# Shaping a nanobody against the bifunctional PutA protein

Our target is the bifunctional PutA protein: MLCLADDENDLLIQLAAVLAVGSSAVWPETDISKPLRARLPKDVQARIKLIPDWTKDEVIFDAVLHHGDSDQLRAICQQIAQRSGAIVGVNGLSHGETNVPLERLVIERALSVNTAAAGGNASLMTIG

The starting nanobody, numbered sequentially along its chain, is: EVQLVESGGGLVQAGGSLRLSCVASGITIEGNWLAWYRQPPGNERDWVATIVKDLEVSADSVKGRFTVSRDNAKNTLYLQMNSLEPEDTATYYCWDMKHQIWGQGTLVTVSS

Folding the sequences together gives this model.
Amino acid sequence: MLCLADDENDLLIQLAAVLAVGSSAVWPETDISKPLRARLPKDVQARIKLIPDWTKDEVIFDAVLHHGDSDQLRAICQQIAQRSGAIVGVNGLSHGETNVPLERLVIERALSVNTAAAGGNASLMTIG
Amino acid sequence: EVQLVESGGGLVQAGGSLRLSCVASGITIEGNWLAWYRQPPGNERDWVATIVKDLEVSADSVKGRFTVSRDNAKNTLYLQMNSLEPEDTATYYCWDMKHQIWGQGTLVTVSS
């Protein structure tokens, strides 16, 4: 899952949700995310991939978690819509929000894992 | 002085319950990332459960049996362990991400 947030607290909320659904995190490499990852336990660090530029098409993720305001979320949705390939769900949360939609993330993860096997059911993605 | 002190470990029969405590001093636990880890005999530390603000998550191996919580007034992290199994035998540690400190650990032994 691509994790987008402006501060450590929101990154950690997103990471807790990623761990809860048995997924891995993609963090944009920043002056906040890089030292934060280094401070986590080794097995948690192994679940986090630092990426310099997530907007490149070779960067692969099955869903997006975003903490921020509605203008930031709109910009992220526009960038995701411009990507080639499969449509990816964007899950928007307000700054500091802890009510992550875990059921939706489980559905999105299961859809991504089954894409090669199931084929016909890849249309279960949601935005918002 | 920043310290984490675990307690509540001991010997318990399979199917039993145990509640661990981790008392923090010199730091405030409210709003922090706090976790429980365990180290089975002869193995590396494994993640057990995490609490971040109001979000509580646990490893699949303990999901539904273990619950992490905190009491901000007592500056204490808890791990409620139910339906204990012999494979839960380990030294249990609390961990604070902000200060990157470990407690000394408390031993839990589950007998069949």

Every structure and every effect on binding described here is predicted by computation, not measured.

## CDR1, CDR2 and CDR3

We begin with W33Y/K98Q/Q100D in the binder, and predicted affinity falls. Originally, binder Trp33 lies against the target's helical Leu12, Leu15 and Leu19, while binder Gln100 hydrogen-bonds to the backbone of target Arg39. Binder Lys98 has no regular partner. The mutant cannot be placed reliably, so the cause stays open and the starting design remains our parent sequence.

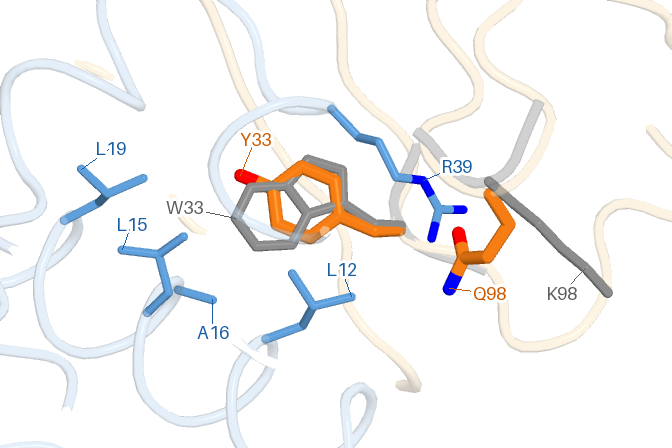
W33Y/K98Q overlaid near target Leu12, Leu19 and Arg39, with old side chains gray, new ones orange and target residues blue. In every panel, a dashed line is a polar contact in that particular model; some don't hold up in repeat predictions, and the text doesn't count them.

Next comes W33Y/K53G/D54E, which is predicted to destabilize the complex. It removes the binder lysine that touches target Asn9 and Thr98 and lengthens the neighboring acid, leaving no convincing model. Both steps share Tyr33, but neither tests it alone.

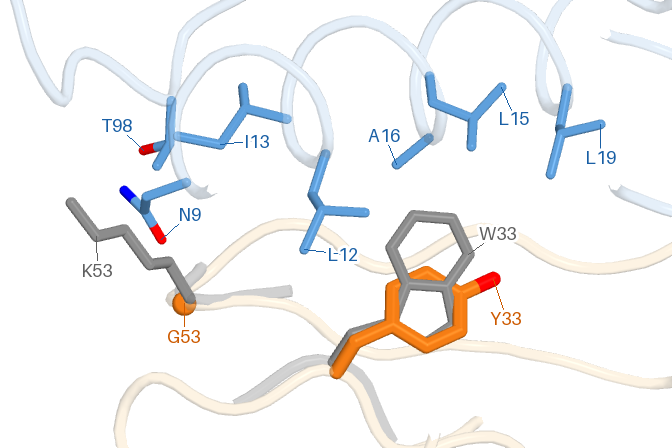
W33Y/K53G overlaid on the earlier pose, near target Asn9, Leu12 and Thr98.

With K53R alone, predicted affinity rises. The arginine keeps the contact with target Thr98 and hydrogen-bonds to the backbone of target Gly96, plausibly anchoring that loop. Elsewhere, binder Tyr37 and Trp102 gain packing against target Asp43 and Pro41, respectively. This becomes the parent sequence.

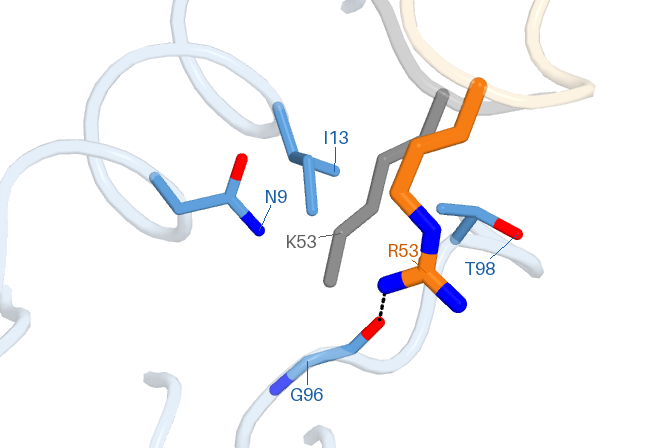
K53R beside target Gly96 and Thr98.

Now consider W33I/V52Y/Q100E: the modelled interface deteriorates sharply. The binder gives up an aromatic ring at target Leu12 and Leu19, adds bulk beside target Ile13, and swaps the amide at the target's Arg39 backbone for an acid. Any of these could explain why no clear pose emerges.

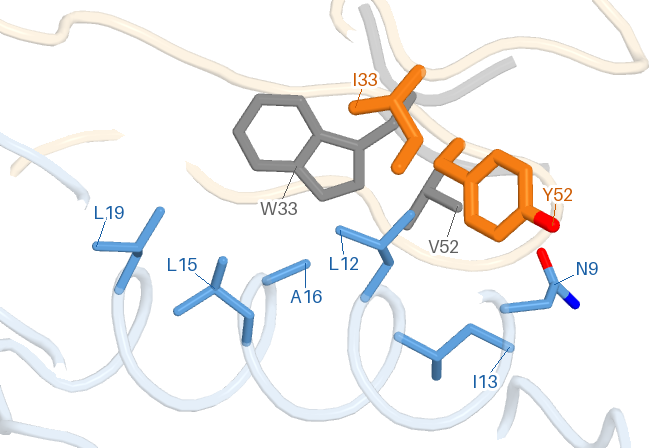
W33I/V52Y superimposed near target Leu12, Ile13 and Leu19.

R53K/D54E/L55F is expected to reduce affinity. In the parent sequence, Asp54 hydrogen-bonds to target Thr98, and Leu55 rests on target Ile13 and Ala16. Their larger replacements may fit poorly, though the mutant's placement is too uncertain to tell.

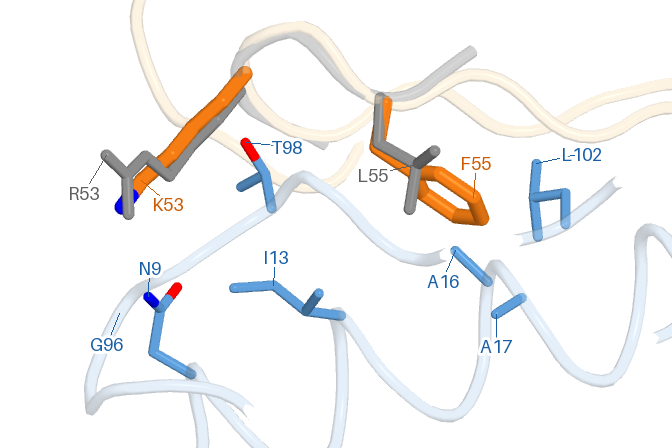
R53K/L55F overlaid near target Ile13, Ala16, Gly96 and Thr98.

R53K/S58A/H99Y is predicted to be helpful, and we carry all three mutations forward. Binder Lys53 now makes the same bond to target Gly96 that arginine did. Binder residue 58 still only grazes target Ala20, and binder residue 99 still lacks a steady partner, so the contacts do not explain the gain.

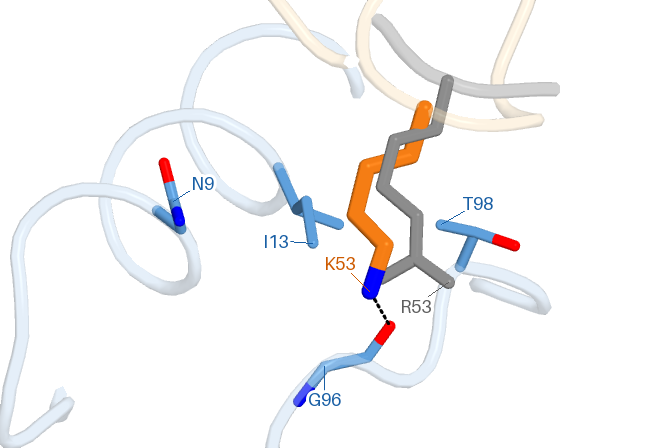
R53K beside target Gly96 and Thr98.

## Around the target's Ile13 helix and Thr98 loop

The next step is L55V, and predicted affinity drops. The binder adopts a different pose, with its valine on target Pro41, whereas leucine met target Ile13 and Ala16. Valine is hydrophobic too, but shorter and branched nearer the backbone, suggesting that shape matters here.

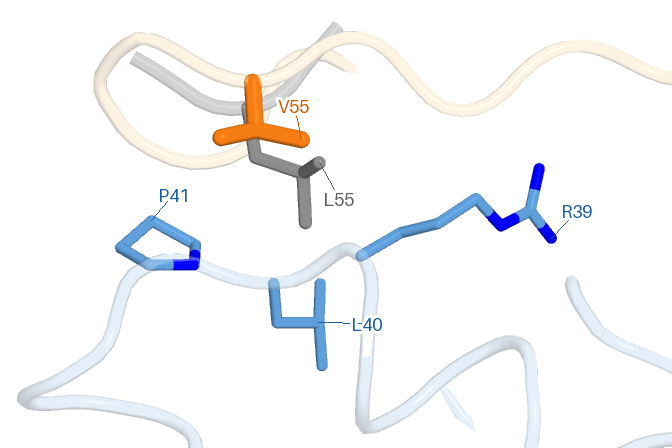
L55V near target Arg39, Leu40 and Pro41, with the old binder laid onto the new pose.

What about K53T? It is predicted to be very harmful, and the binder's position becomes uncertain. Threonine can donate a hydrogen bond, but it is probably too short to reach the target's Gly96 backbone as lysine and arginine do.

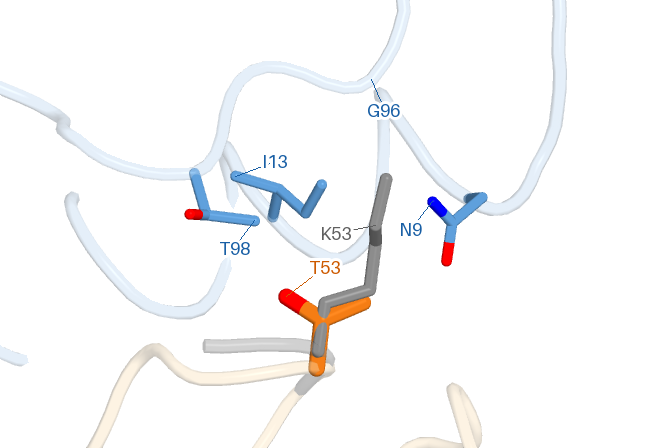
K53T with target Asn9, Ile13, Gly96 and Thr98.

With L55K, predicted affinity falls steeply and no dependable pose remains. A charged amine now occupies the position facing target Ile13 and Ala16, nonpolar residues that would offer little compensation for stripping away its water.

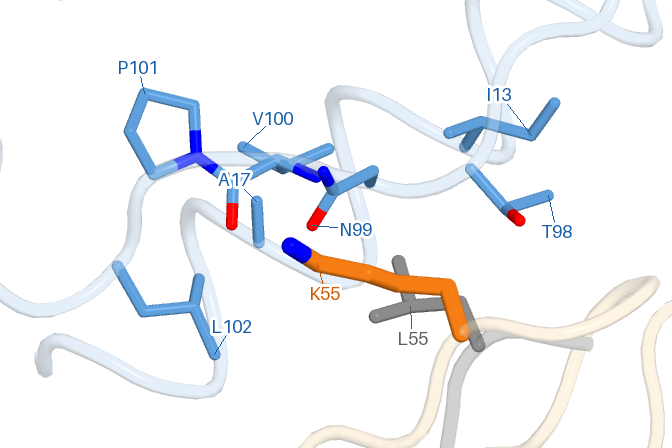
L55K overlaid near target Ile13, Ala17 and Thr98.

W33K/L55Y/Q100E is predicted to destabilize the complex severely. It brings charge to the target's leucine patch, a bulky ring to target Ile13 and Ala16, and an acid to the target's Arg39 backbone. Without a trustworthy structure, we cannot separate these effects.

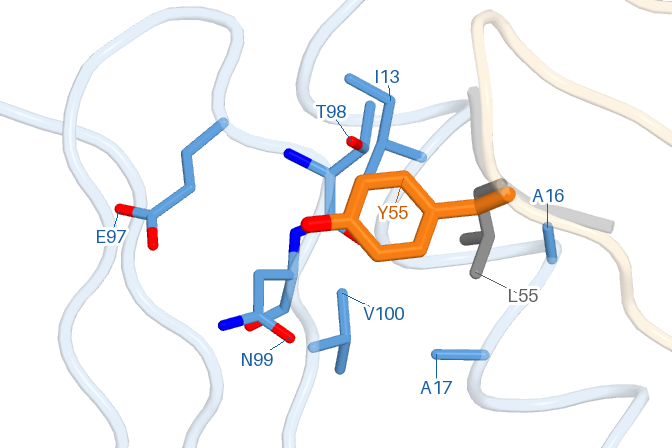
L55Y superimposed near target Ile13, Ala16 and Thr98.

Under D54E/L55P/V57I, the modelled interface deteriorates greatly and loses its defined arrangement. Proline restricts the binder's backbone, isoleucine enlarges a valine that sat on target Ala16 and Ala20, and glutamate extends the acid near target Thr98. Together they may distort the fit of CDR2.

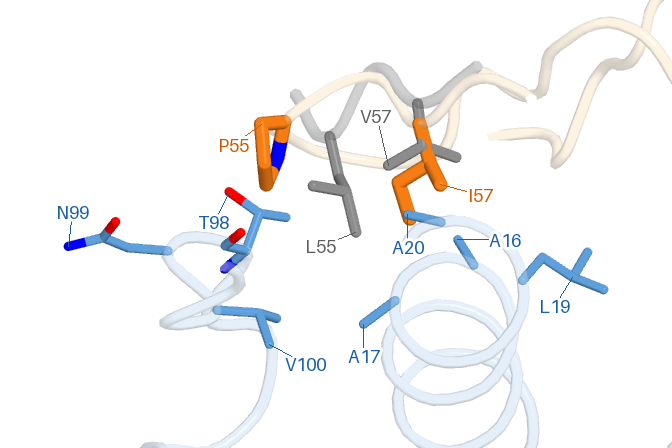
L55P/V57I overlaid near target Ala16, Ala20 and Thr98.

Taken alone, K53G is expected to reduce affinity greatly, with no settled pose. Glycine has no side chain to offer target Gly96 or Thr98. Like the threonine result, this suggests a need for a long hydrogen-bond donor.

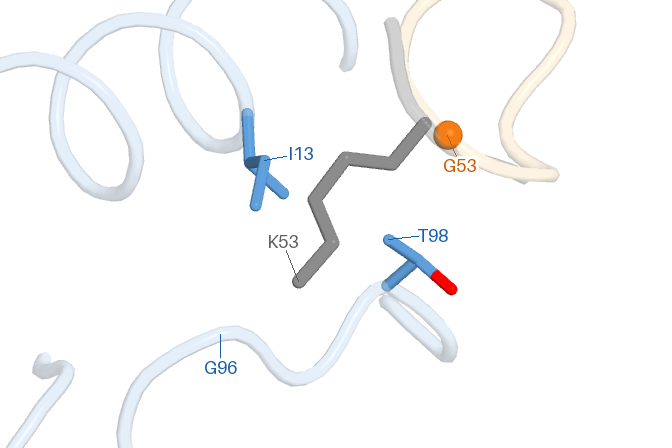
K53G on the earlier pose, with target Ile13, Gly96 and Thr98.

Then comes V52T/D54S/V57F, and predicted affinity plunges. The binder's contact with target Ile13 turns more polar, its acid near target Thr98 disappears, and a large ring replaces the valine over target Ala16 and Ala20. Crowding is plausible, but the model is too uncertain to show it.

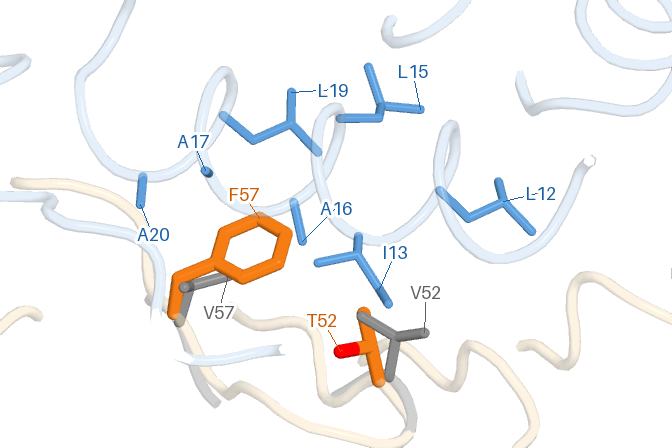
V52T/V57F superimposed near target Ile13, Ala16 and Ala20.

## CDR1 and the target's leucines

W33I by itself is predicted to be strongly destabilizing, and the binder finds no reliable placement. Tryptophan spreads a flat face over target Leu12, Leu15 and Leu19. Isoleucine keeps the hydrophobic character but probably cannot cover that surface as an aromatic ring can.

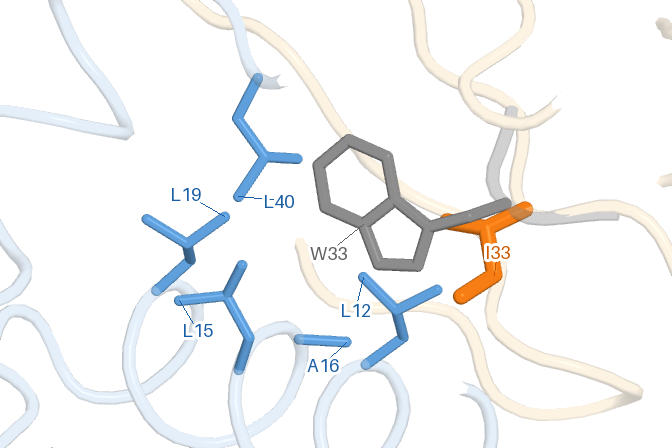
W33I overlaid near target Leu12, Leu15 and Leu19.

One position along, L34M is predicted to stabilize the complex greatly, and it joins the parent sequence. Neither side chain steadily touches the target. Binder Asp54 gains a hydrogen bond to target Thr98, while binder Leu55 shifts from target Ile13 and Ala16 to that same threonine. Repacking inside the nanobody may be responsible, but the contacts alone do not explain so large a gain.

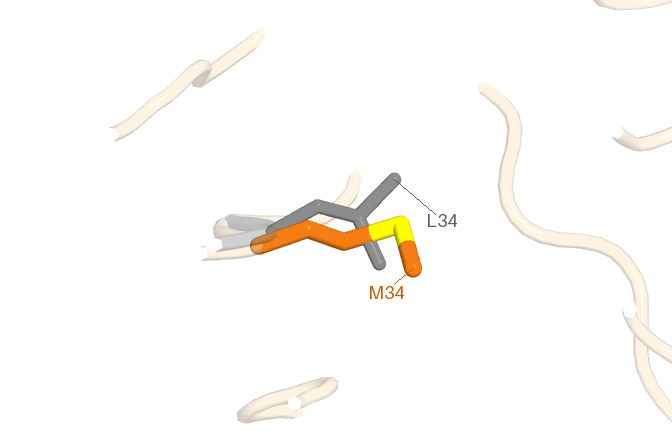
L34M in the binder, with no target residue close enough to draw.

## CDR2 and its neighbors

We move to L55N, where predicted affinity falls sharply. The binder reorients: leucine lay against target Thr98, but asparagine bonds to the backbone of target Arg39 and touches target Pro41. A new hydrogen bond need not make up for abandoning the old arrangement.

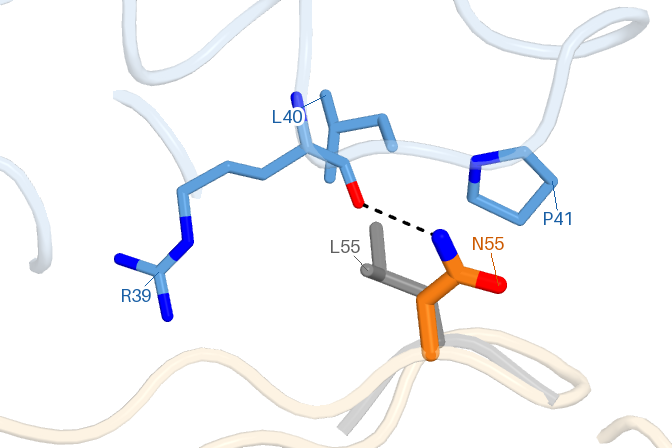
L55N near target Arg39 and Pro41, with the old binder laid onto the new pose.

T50R/D54E/L55M is predicted to be highly harmful, and the pose changes. Binder residue 54 loses its bond to target Thr98, and the methionine only brushes target Ala20 and Leu102. The arginine, like the threonine before it, merely skims the target helix around Leu19, so little seems to replace what is lost.

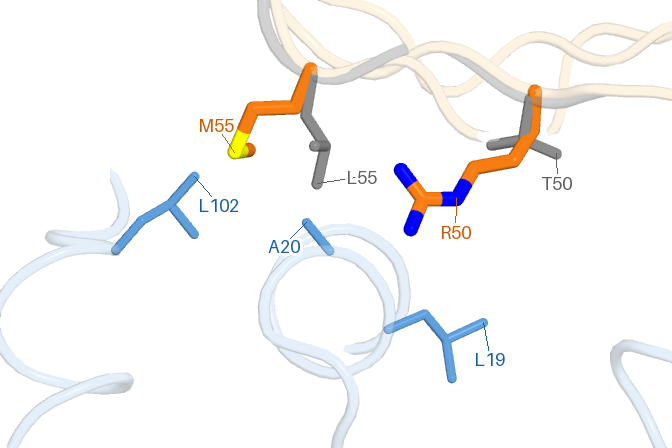
T50R/L55M near target Leu19, Ala20 and Leu102, with the old binder laid onto the new pose.

With V57A, the modelled interface deteriorates markedly. Valine covers target Ala16 and Ala20, whereas alanine meets target Leu19 and Ala20. Although binder Leu55 regains target Ile13, a lone methyl group probably fills the space above those small alanines less well.

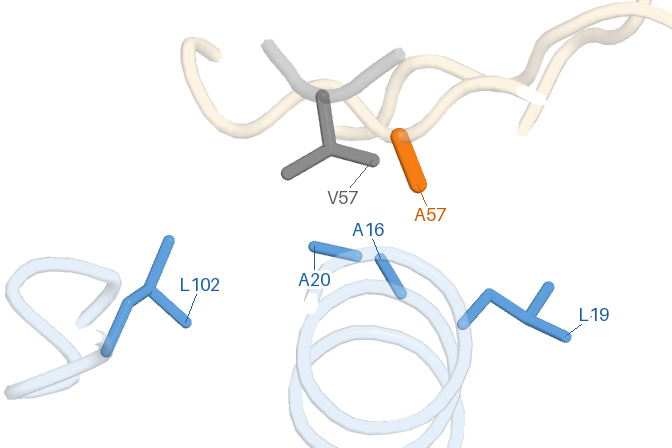
V57A beside target Ala16, Leu19 and Ala20.

## CDR1 and CDR3 around target Leu12

W33Y/M97L/K98E is expected to enhance affinity, and we keep it. Binder Tyr33 holds target Leu12 and Leu15 and reaches Leu40, giving up the tryptophan's contact with target Leu19 and its bond to the Leu12 backbone. Binder Leu97 retains target Leu12, Arg39 and Leu40 but loses Leu36. Binder Glu98 hardly reaches target Arg39, so we cannot claim a salt bridge.

Meanwhile, binder Val52 recovers target Leu12, and binder Leu55 returns to target Ile13 and Ala16. Better hydrophobic packing is a reasonable inference, but no single mutation earns the credit. Tyr33 also appeared in two unfavorable combinations, so its company may matter.

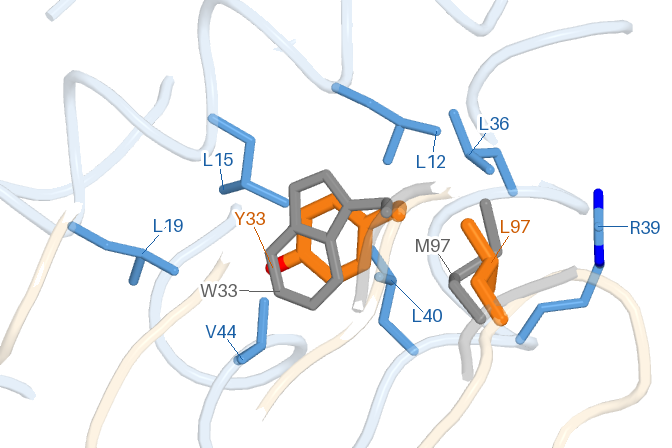
W33Y/M97L among target Leu12, Leu15, Arg39 and Leu40.

## The whole interface

That step gives the best design overall, with predicted affinity far above the start and a confidently modelled interface. It carries W33Y/L34M/S58A/M97L/K98E/H99Y: EVQLVESGGGLVQAGGSLRLSCVASGITIEGNYMAWYRQPPGNERDWVATIVKDLEVAADSVKGRFTVSRDNAKNTLYLQMNSLEPEDTATYYCWDLEYQIWGQGTLVTVSS

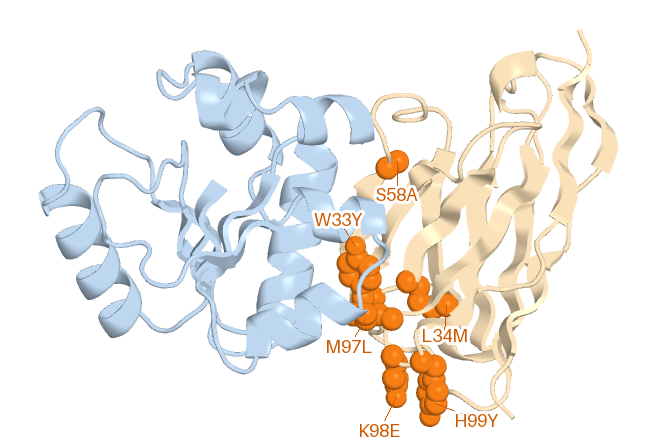
The final complex, with the target pale blue, the binder pale orange and side chains that differ from the start as orange spheres.

So what does this target want? Along its nonpolar helix from Leu12 to Ala20, the predictions favor an aromatic ring at binder position 33, with Val52, Leu55 and Val57 alongside and a hydrophobic residue at 97. At the target's Gly96 and Thr98, they favor a long donor, lysine or arginine, at binder position 53, next to Asp54, which is only ever changed in combination. Binder Met34 is strongly favored, apparently for an indirect effect.

The remaining contacts lack individual tests. Binder Tyr37, Trp95 and Gln100 hold the target's stretch from Arg39 to Asp43, while binder Trp47 and Lys63 meet target Leu19 and Ala20.

In the binder, the predictions argue against shortening residues 53 or 57, losing the ring at 33, or replacing Leu55 with something smaller, polar or charged. Acids at 100 and glutamate at 54 appear only in unfavorable combinations, so they deserve caution. Overall, the models favor closely fitted hydrophobic side chains, flanked by polar ones of the length needed to reach their partners.